# A minibinder on the surface of D-ribose pyranase

The surface covered by this minibinder lay across several loops of D-ribose pyranase from Bacillota, together with parts of its helices and a strand. It offered aromatic rings, prolines and a methionine, interspersed with charged side chains and backbone groups.

Target sequence: MKKTGILNAELVGELAKIRHQDKLVICDIGFPIPKGATVVDVSLAEGIPTFMQVLKAVLNEIIVEDYTIFDFMKQYNTEYYNQIQKFFVNQTHAEVSMPEFVELSREAKLFIRTGEGRPASNILLTSATGVKEMNCKLDIKFDTIL

Starting binder, 73 residues: MDPLEELEQTEAFKELAAMRGDGSEEEFDYMVNSLMRAFGLPGYNNPPEFRRLLRNFKRRVRRAQREYRRANQ

Structure prediction before any mutation:
């Protein structure tokens, strides 16, 4: 049995395929995932798992150089906005309209669907090369994740 | 004030009204739903009264899109 990290075998497998500059989306329960996309649906019920639980678990597994979020997240989901700003120290980012995010998401290699219902709970991540400066600052303890 | 009238005054609504109308119905429905959820209106659990409210708001967005296109020809 794995000692730490993501236990979902499909999710672990798809994350292992992510290479430098590949894109992935972590999205809320309703996000319009493009037809034919590679999807790992981890939703159990509305609000379970949360966007933030899944984001933290993924950022513990992969290195990210850039992220994109909805331009209204700060106003309408301030709690998640503030947490995201703490994770990303050296990464570049963009805040874009919903239509622009949906268009950019068509380039994603992987979609991870959460059970999240709160507004603006979507992020597009760009994978980095494995350099320490691109590690996110996470306050994750395995006993809090589980 | 009518919750839909308050939504119509937001920058996010204006961005939706200004978008090109060539996306899928699913994409449009998601964006409309996201604005409604941002204002504390019913989300993905769809009681019958929410479906009517959603349809009404979609009509308002589509009308605003037509007006935007006319004003910017």
């Amino acid at each position: 049995m794995k000692k730490t990290g993501i236990l979902n075998a499909e999710l672990v497998g798809e994350l292992a395929k992510i290479r430098h500059q590949d894109k992935l989306v972590i999205c809320d329960i309703g996000f319009p995932i493009p037809k034919g996309a590679t999807v790992v649906d981890v939703s159990l019920a509305e609000g379970i798992p949360t966007f933030m639980q899944v984001l933290k678990a993924v950022l513990n597994e992969i290195i990210v150089e850039d992220y994109t979020i909805f331009d209204f997240m700060k106003q309408y989901n301030t709690e998640y906005y503030n947490q995201i700003q703490k994770f990303f120290v050296n990464q570049t980012h963009a805040e874009v309209s919903m239509p622009e995010f949906v268009e950019l998401s068509r380039e994603a290699k992987l979609f991870i669907r959460t059970g999240e219902g709160r507004p603006a709970s979507n992020i597009l991540l760009t994978s980095a090369t494995g350099v320490k400066e691109m590690n996110c600052k996470l306050d994750i303890k395995f006993d809090t994740i589980l | 004030m009518d919750p839909l009238e308050e939504l119509e005054q937001t920058e996010a609504f204006k961005e939706l009204a200004a978008m090109r109308g060539d996306g899928s119905e699913e994409e449009f429905d998601y964006m409309v739903n996201s604005l409604m959820r941002a204002f504390g209106l019913p989300g993905y659990n769809n009681p019958p009264e929410f479906r009517r409210l959603l349809r009404n708001f979609k009509r308002r967005v589509r009308r605003a899109q037509r007006e935007y296109r006319r004003a910017n020809q």

Helix 3 of the binder made most of the contacts, reaching from the target's P32 and R106 past M98 to Y76 and P119. Binder helix 2 and the loop after it lay against the target's F72, S97 and P99. A script chose the swaps, and each design was built on and compared with the best so far, called the working design. All structures and outcomes came from computer prediction, and none from experiment.

## The loop before helix 3 and the helix face

The first design swapped M to Y at position 19, D to E at 22, G to A at 23 and D to E at 29. Owing to these swaps, the modelled complex strengthened. Binder M19 had rested on the target's P99. Tyrosine kept that contact and also reached the target's E103, packing against it and forming a hydrogen bond. Binder E22 only grazed the target's R106, while positions 23 and 29 made no steady contact. The tyrosine was the likeliest contributor, though it was not isolated. All four swaps entered the working design.

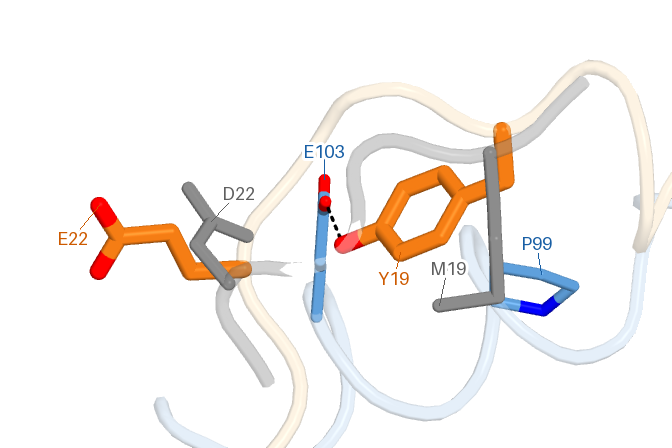
M to Y at position 19 and D to E at 22 near target P99 and E103, with old side chains gray, new ones orange and target residues blue. Only one of the repeated predictions is pictured each time, with dashes for its possible hydrogen bonds; the text counts only contacts that most of the models share.

The variant with A to L at position 23, S to R at 34, L to V at 35 and F to Y at 39 was predicted to be far less able to bind. It could not be placed on the target with confidence. Binder S34 had sat close to the target's F70, F72, M98 and P119, where a long, charged arginine may have been hard to accommodate. Valine might also have fallen short of the target's M98, which binder L35 had touched.

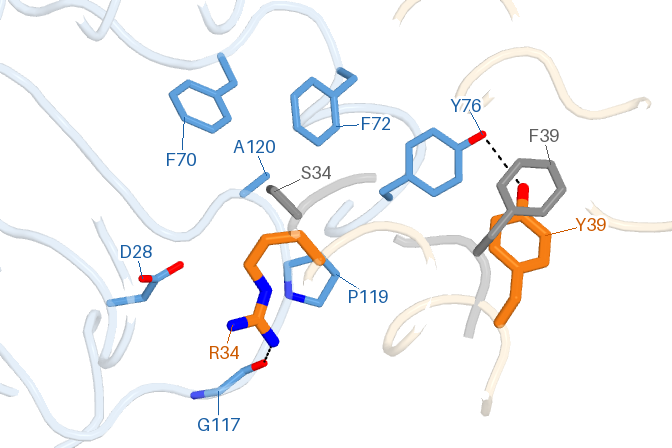
S to R at position 34 and F to Y at 39, with target F70, F72, Y76 and P119.

When Y to M at position 30 was applied alone, computed binding went down sharply. The binder's tyrosine had hydrogen-bonded to the target's D28 and N122 and packed against D28, G30, F31, P32 and F70. Methionine retained only P32. Binder E26 and E27 also lost their packing, although binder M31 gained the target's V102. A flexible side chain apparently could not replace a broad ring tipped with a hydroxyl.

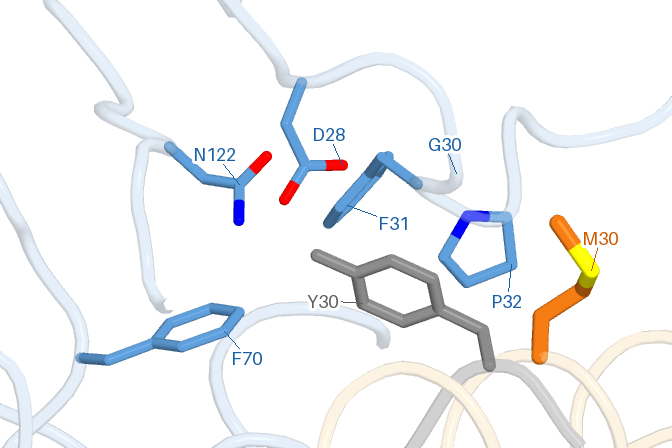
Y to M at position 30, with target D28, G30, F31, P32, F70 and N122.

The variant M to A at position 31, assessed against the target, showed a large loss in predicted affinity. No reliable pose emerged. Binder M31 had lain against the target's M98 and P99, and trimming it to a methyl group presumably removed nonpolar packing that the interface depended on.

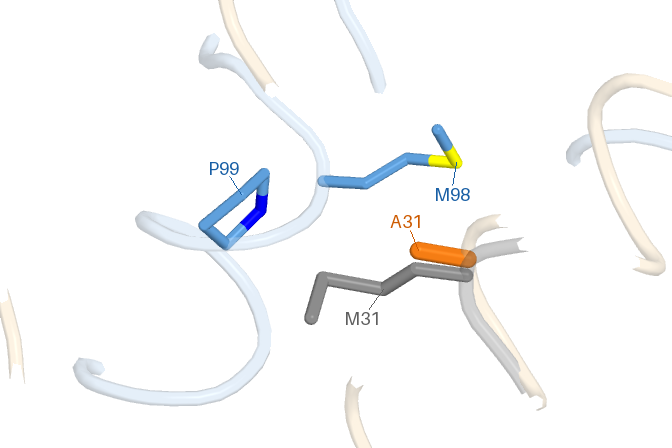
M to A at position 31, with target M98 and P99.

## Helix 2 and the contacts along helix 3

Next came E to F at position 15 with Y to F at 30. Relative to the working design, predicted affinity was greatly lowered, and the binder's placement became uncertain. Phenylalanine at 30 lacked the hydroxyl for bonding to the target's D28 and N122, a plausible cause given the methionine result. However, binder E15, which had touched the target's S97, changed too, so the hydroxyl's own worth remained unsettled.

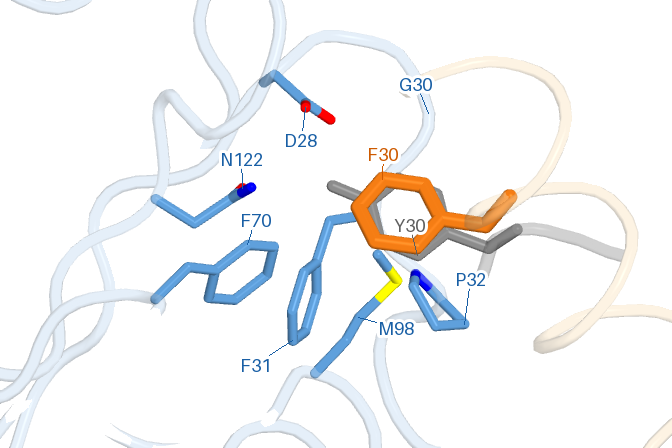
Y to F at position 30, with target D28, F31, P32, F70 and N122.

With E to N at position 15, L to N at 16, E to N at 27 and Y to F at 44, the modelled complex weakened severely. The prediction settled on no dependable arrangement. Binder E27 had packed on the target's P32 and V102 and formed a salt bridge with R106, which a neutral asparagine could not supply. Binder L16 and Y44 had been only marginal contacts, but three asparagines, poor helix formers, may also have unsettled the fold.

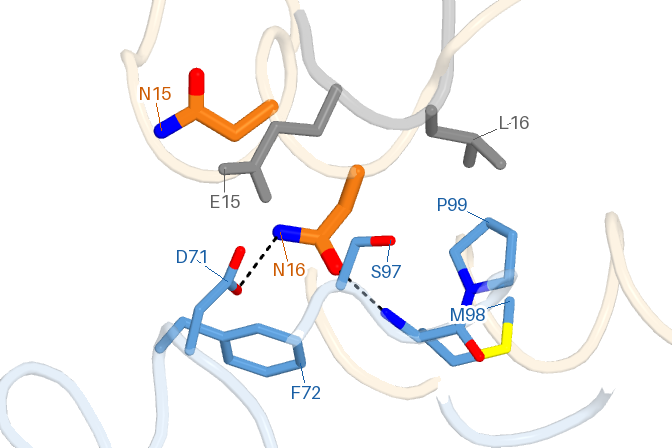
L to N at position 16 and E to N at 15, with target D71, S97, M98 and P99.

The R to N variant at position 37 was expected to leave the binder about as able to bind as before, and it was not kept. Binder R37 had formed a salt bridge with the target's D28 in the starting model, but in the working design it merely brushed G117 and P119. Asparagine hydrogen-bonded to the G117 backbone and packed on P119. The positive charge seemed dispensable.

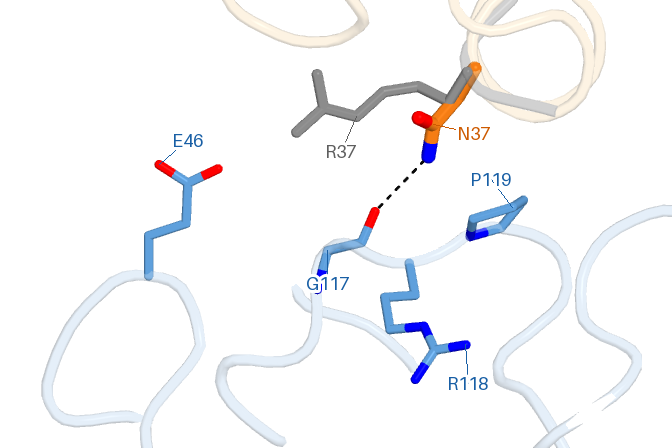
R to N at position 37, with target G117, R118 and P119.

## The patch around target F72 and M98

When A to N at position 12 and S to H at 34 were applied, predicted binding fell steeply. The binder's histidine packed on the target's F72, M98 and P119 and bonded to the A120 backbone, and binder L16 and Y19 gained contacts as well. Yet position 12 lost the target's F72, binder E15 lost S97, and binder L35 lost M98. The larger side chains may have disturbed the fit of neighbouring residues at a cost that the new contacts did not repay.

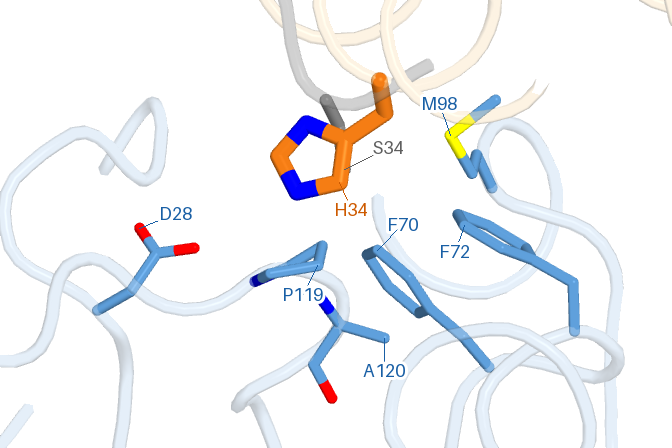
S to H at position 34, with target F72, M98, P119 and A120.

A variant carrying E to A at position 15, L to A at 16, L to M at 35 and R to K at 37 registered a loss in computed affinity. The binder's new alanines only skimmed the target around P99, and its M35 touched the target's M98 more lightly than leucine had. Binder K37 bonded to the target's G117 backbone and binder S34 gained M98, but thinner packing elsewhere probably outweighed these gains.

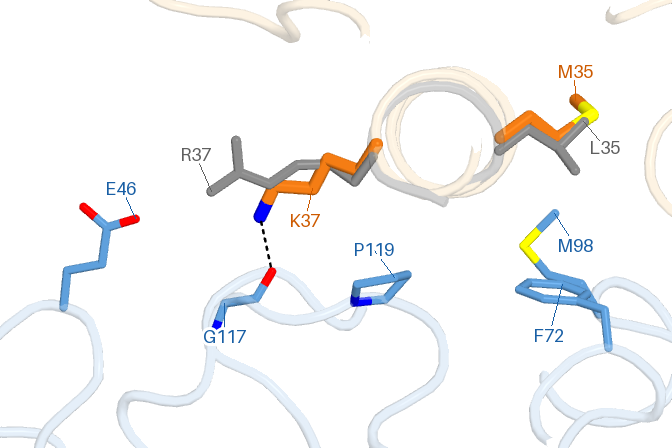
R to K at position 37 and L to M at 35, with target M98, G117 and P119.

Another design combined Y to V at position 19, E to D at 22, A to R at 38 and N to L at 45. Its predicted affinity lay far below that of the working design, and it had no trustworthy pose. Valine was presumably too short to span the target's P99 and E103, while arginine brought a charge to where binder A38 had met the target's F72, Y76 and P119. Either could have contributed.

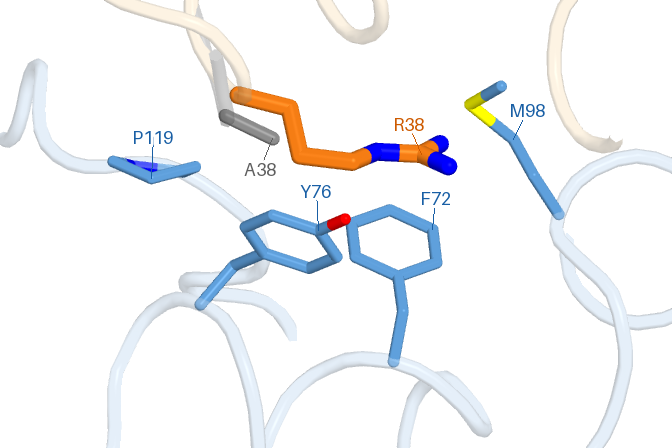
A to R at position 38, with target F72, Y76 and P119.

Owing to S to T at position 34 and M to L at 36, the predicted complex grew stronger. Where serine had made only glancing contacts, the binder's threonine packed on the target's F72 and M98, and binder L35 gained F72. One added methyl group seemed to suit this tight space. Position 36 made no steady target contact before or after, though an effect through the fold could not be excluded. Both swaps were carried forward.

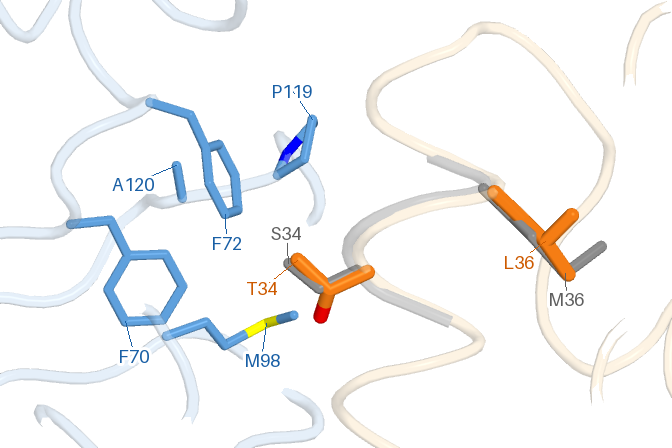
S to T at position 34 and M to L at 36, with target F70, F72, M98 and P119.

The variant with Y to F at position 19, E to V at 22, T to N at 34 and F to W at 39 was predicted to bind less well. Binder F19 still packed on the target's P99 and E103 but lost the hydrogen bond. Binder N34 gave up the target's F72, gaining P119 and a bond to the A120 backbone, much as histidine had. Those losses may have outweighed the firmer contact of binder W39 with the target's Y76. Position 22 kept a bond to the target's R106, made through the binder's backbone.

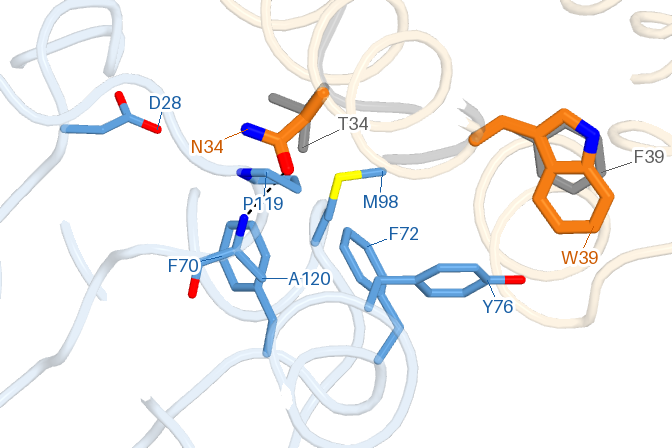
T to N at position 34 and F to W at 39, with target F72, Y76, M98, P119 and A120.

## The edge by target Y76 and P119

When R to I at position 37 was applied, computed binding stayed essentially flat, and the working design kept arginine. Binder R37 had by then been touching and hydrogen-bonding to the target's G117, whereas isoleucine packed on P119. Together with the asparagine result, this suggested a tolerant position.

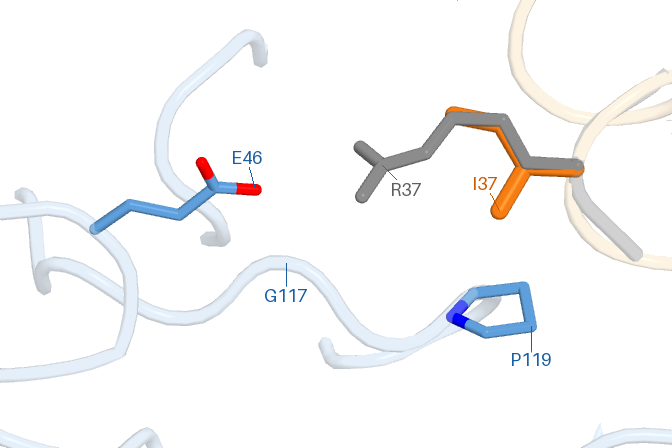
R to I at position 37, with target G117 and P119.

The variant A to M at position 38 showed a gain in predicted affinity. Alanine had touched the target's Y76 and P119, while methionine packed against F72 and Y76. Binder F39 also settled onto Y76, although binder L35 lost F72. A flexible, sulfur-containing side chain often packs well against aromatic rings, which may explain the gain. This became the working design.

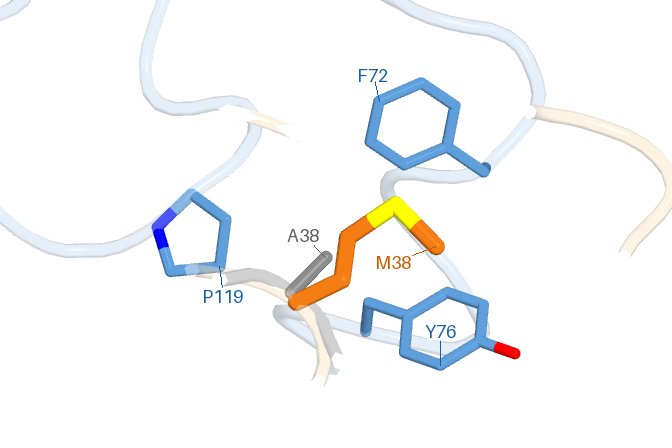
A to M at position 38, with target F72, Y76 and P119.

## Contacts from target P99 to Y76

Y to L at position 19 was then tried alone. Relative to the working design, modelled affinity was lowered. The binder adopted a different pose, with its L19 against the target's Y76, away from P99 and E103. This suggested that tyrosine had helped to fix the binder's orientation.

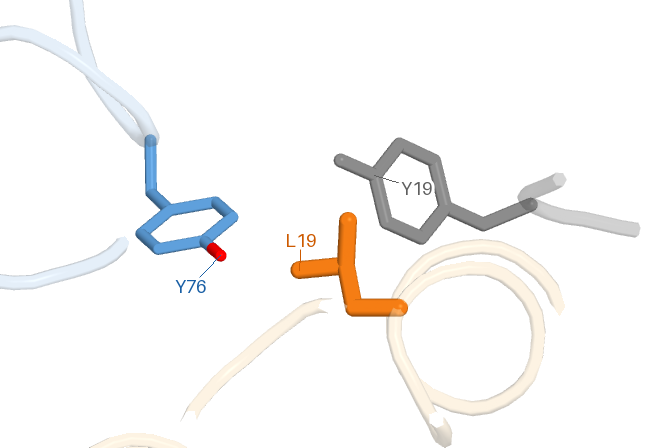
Y to L at position 19 with target Y76, the old binder laid onto the new pose.

With A to G at position 12 and L to F at 35, the predicted complex weakened greatly. Binder G12 no longer held the target's F72, and binder F35 failed to keep leucine's contact with M98. Binder E15 also lost the target's S97, and binder E22 its bond to R106. Glycine may have loosened helix 2, or the rigid ring may have fitted poorly.

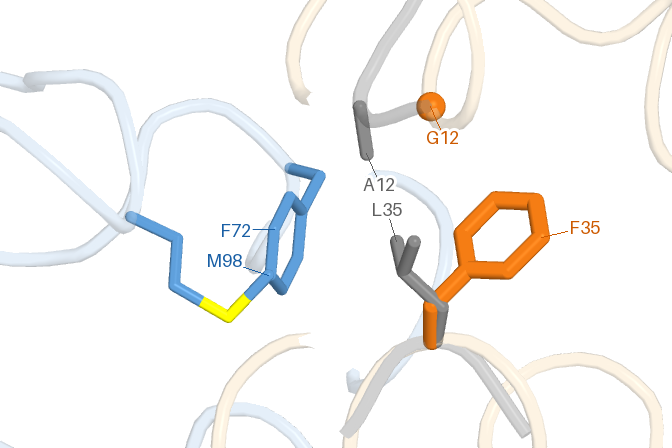
L to F at position 35 and A to G at 12, with target F72 and M98.

The variant with E to M at position 15 and M to V at 38 was expected to be less able to bind. Binder M15 kept the target's S97 and removed a like-charge pairing with D71, while binder V38 touched the target's F72, Y76 and P119. The contacts did not explain the decline.

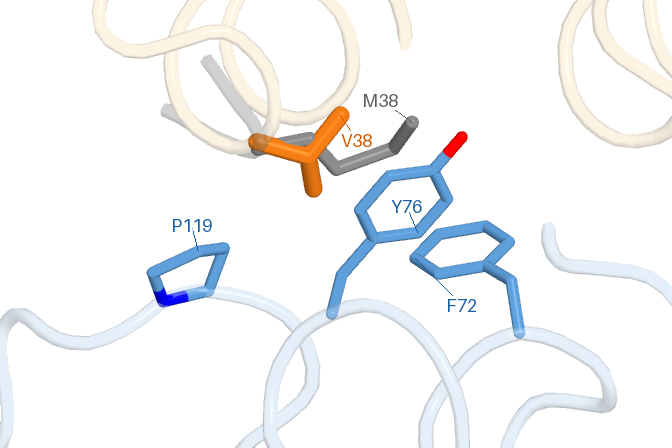
M to V at position 38, with target F72, Y76 and P119.

## The rim by target P32 and R106

When E to P at position 22, E to I at 26, E to K at 27 and F to L at 39 were applied, predicted binding went down. Binder K27 still packed on the target's P32 and V102, but it put a positive charge beside R106 in place of the salt bridge. Binder P22 lost the bond to R106, binder I26 only grazed P32, and binder L39 lost the target's Y76. Charge repulsion was one likely cause among several.

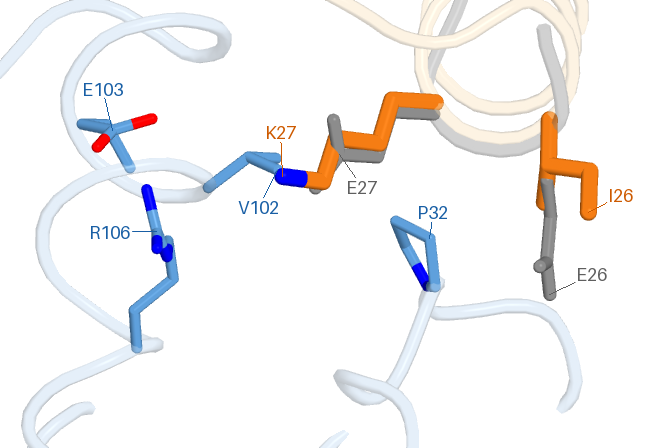
E to K at position 27 and E to I at 26, with target P32, V102 and R106.

The variant with E to K at position 22, E to P at 26, E to K at 27 and F to V at 39 showed a large loss in computed affinity. Binder positions 22, 26 and 39 all lost steady contact, and binder K27 packed as before without the salt bridge. New packing of binder Y44 on the target's G30 did not compensate. Proline may additionally have distorted helix 3.

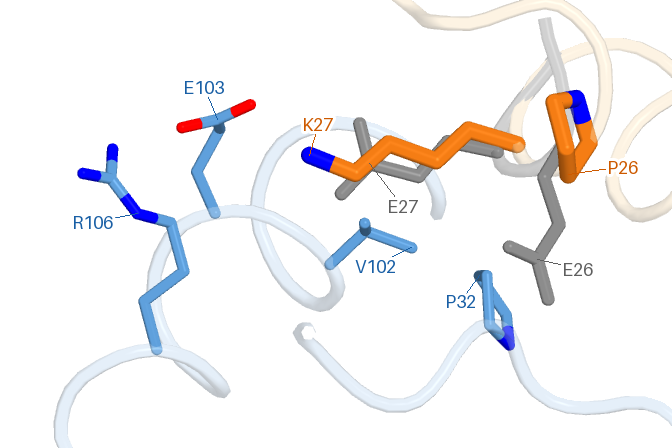
E to K at position 27 and E to P at 26, with target P32, V102 and R106.

## The interface as a whole

The best design was the one that introduced M38. It also carried Y19, E22, A23, E29, T34 and L36, and was predicted, with a confidently modelled interface, to bind far better than the starting binder.

Final sequence: MDPLEELEQTEAFKELAAYRGEASEEEFEYMVNTLLRMFGLPGYNNPPEFRRLLRNFKRRVRRAQREYRRANQ

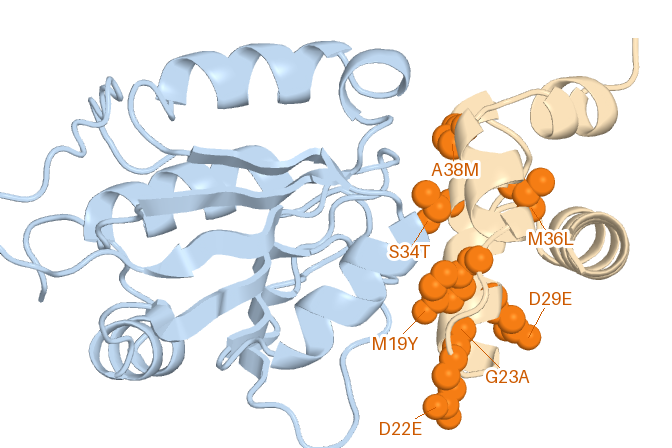
The whole final complex, with the target pale blue, the binder pale orange and side chains that differ from the start as orange spheres.

The predictions favored a nonpolar face on helix 3, supported by well-placed polar contacts. Single swaps gave the clearest evidence: binder Y30 for the hollow by target D28, P32 and N122, binder M31 against target M98 and P99, binder Y19 across target P99 and E103, and binder M38 against target F72 and Y76. Binder position 37 accepted charged, polar or nonpolar side chains.

Less certainly, because they changed alongside other positions, the models preferred a small A12 and a compact T34 by target F72, L35 on target M98, an aromatic residue at 39 by target Y76, and an acidic E27 facing target R106. They argued against shrinking binder position 31 or replacing either tyrosine. More tentatively, they disfavored bulky residues at 34, a positive charge at 27 or 38, and glycine or proline in the contacting helices.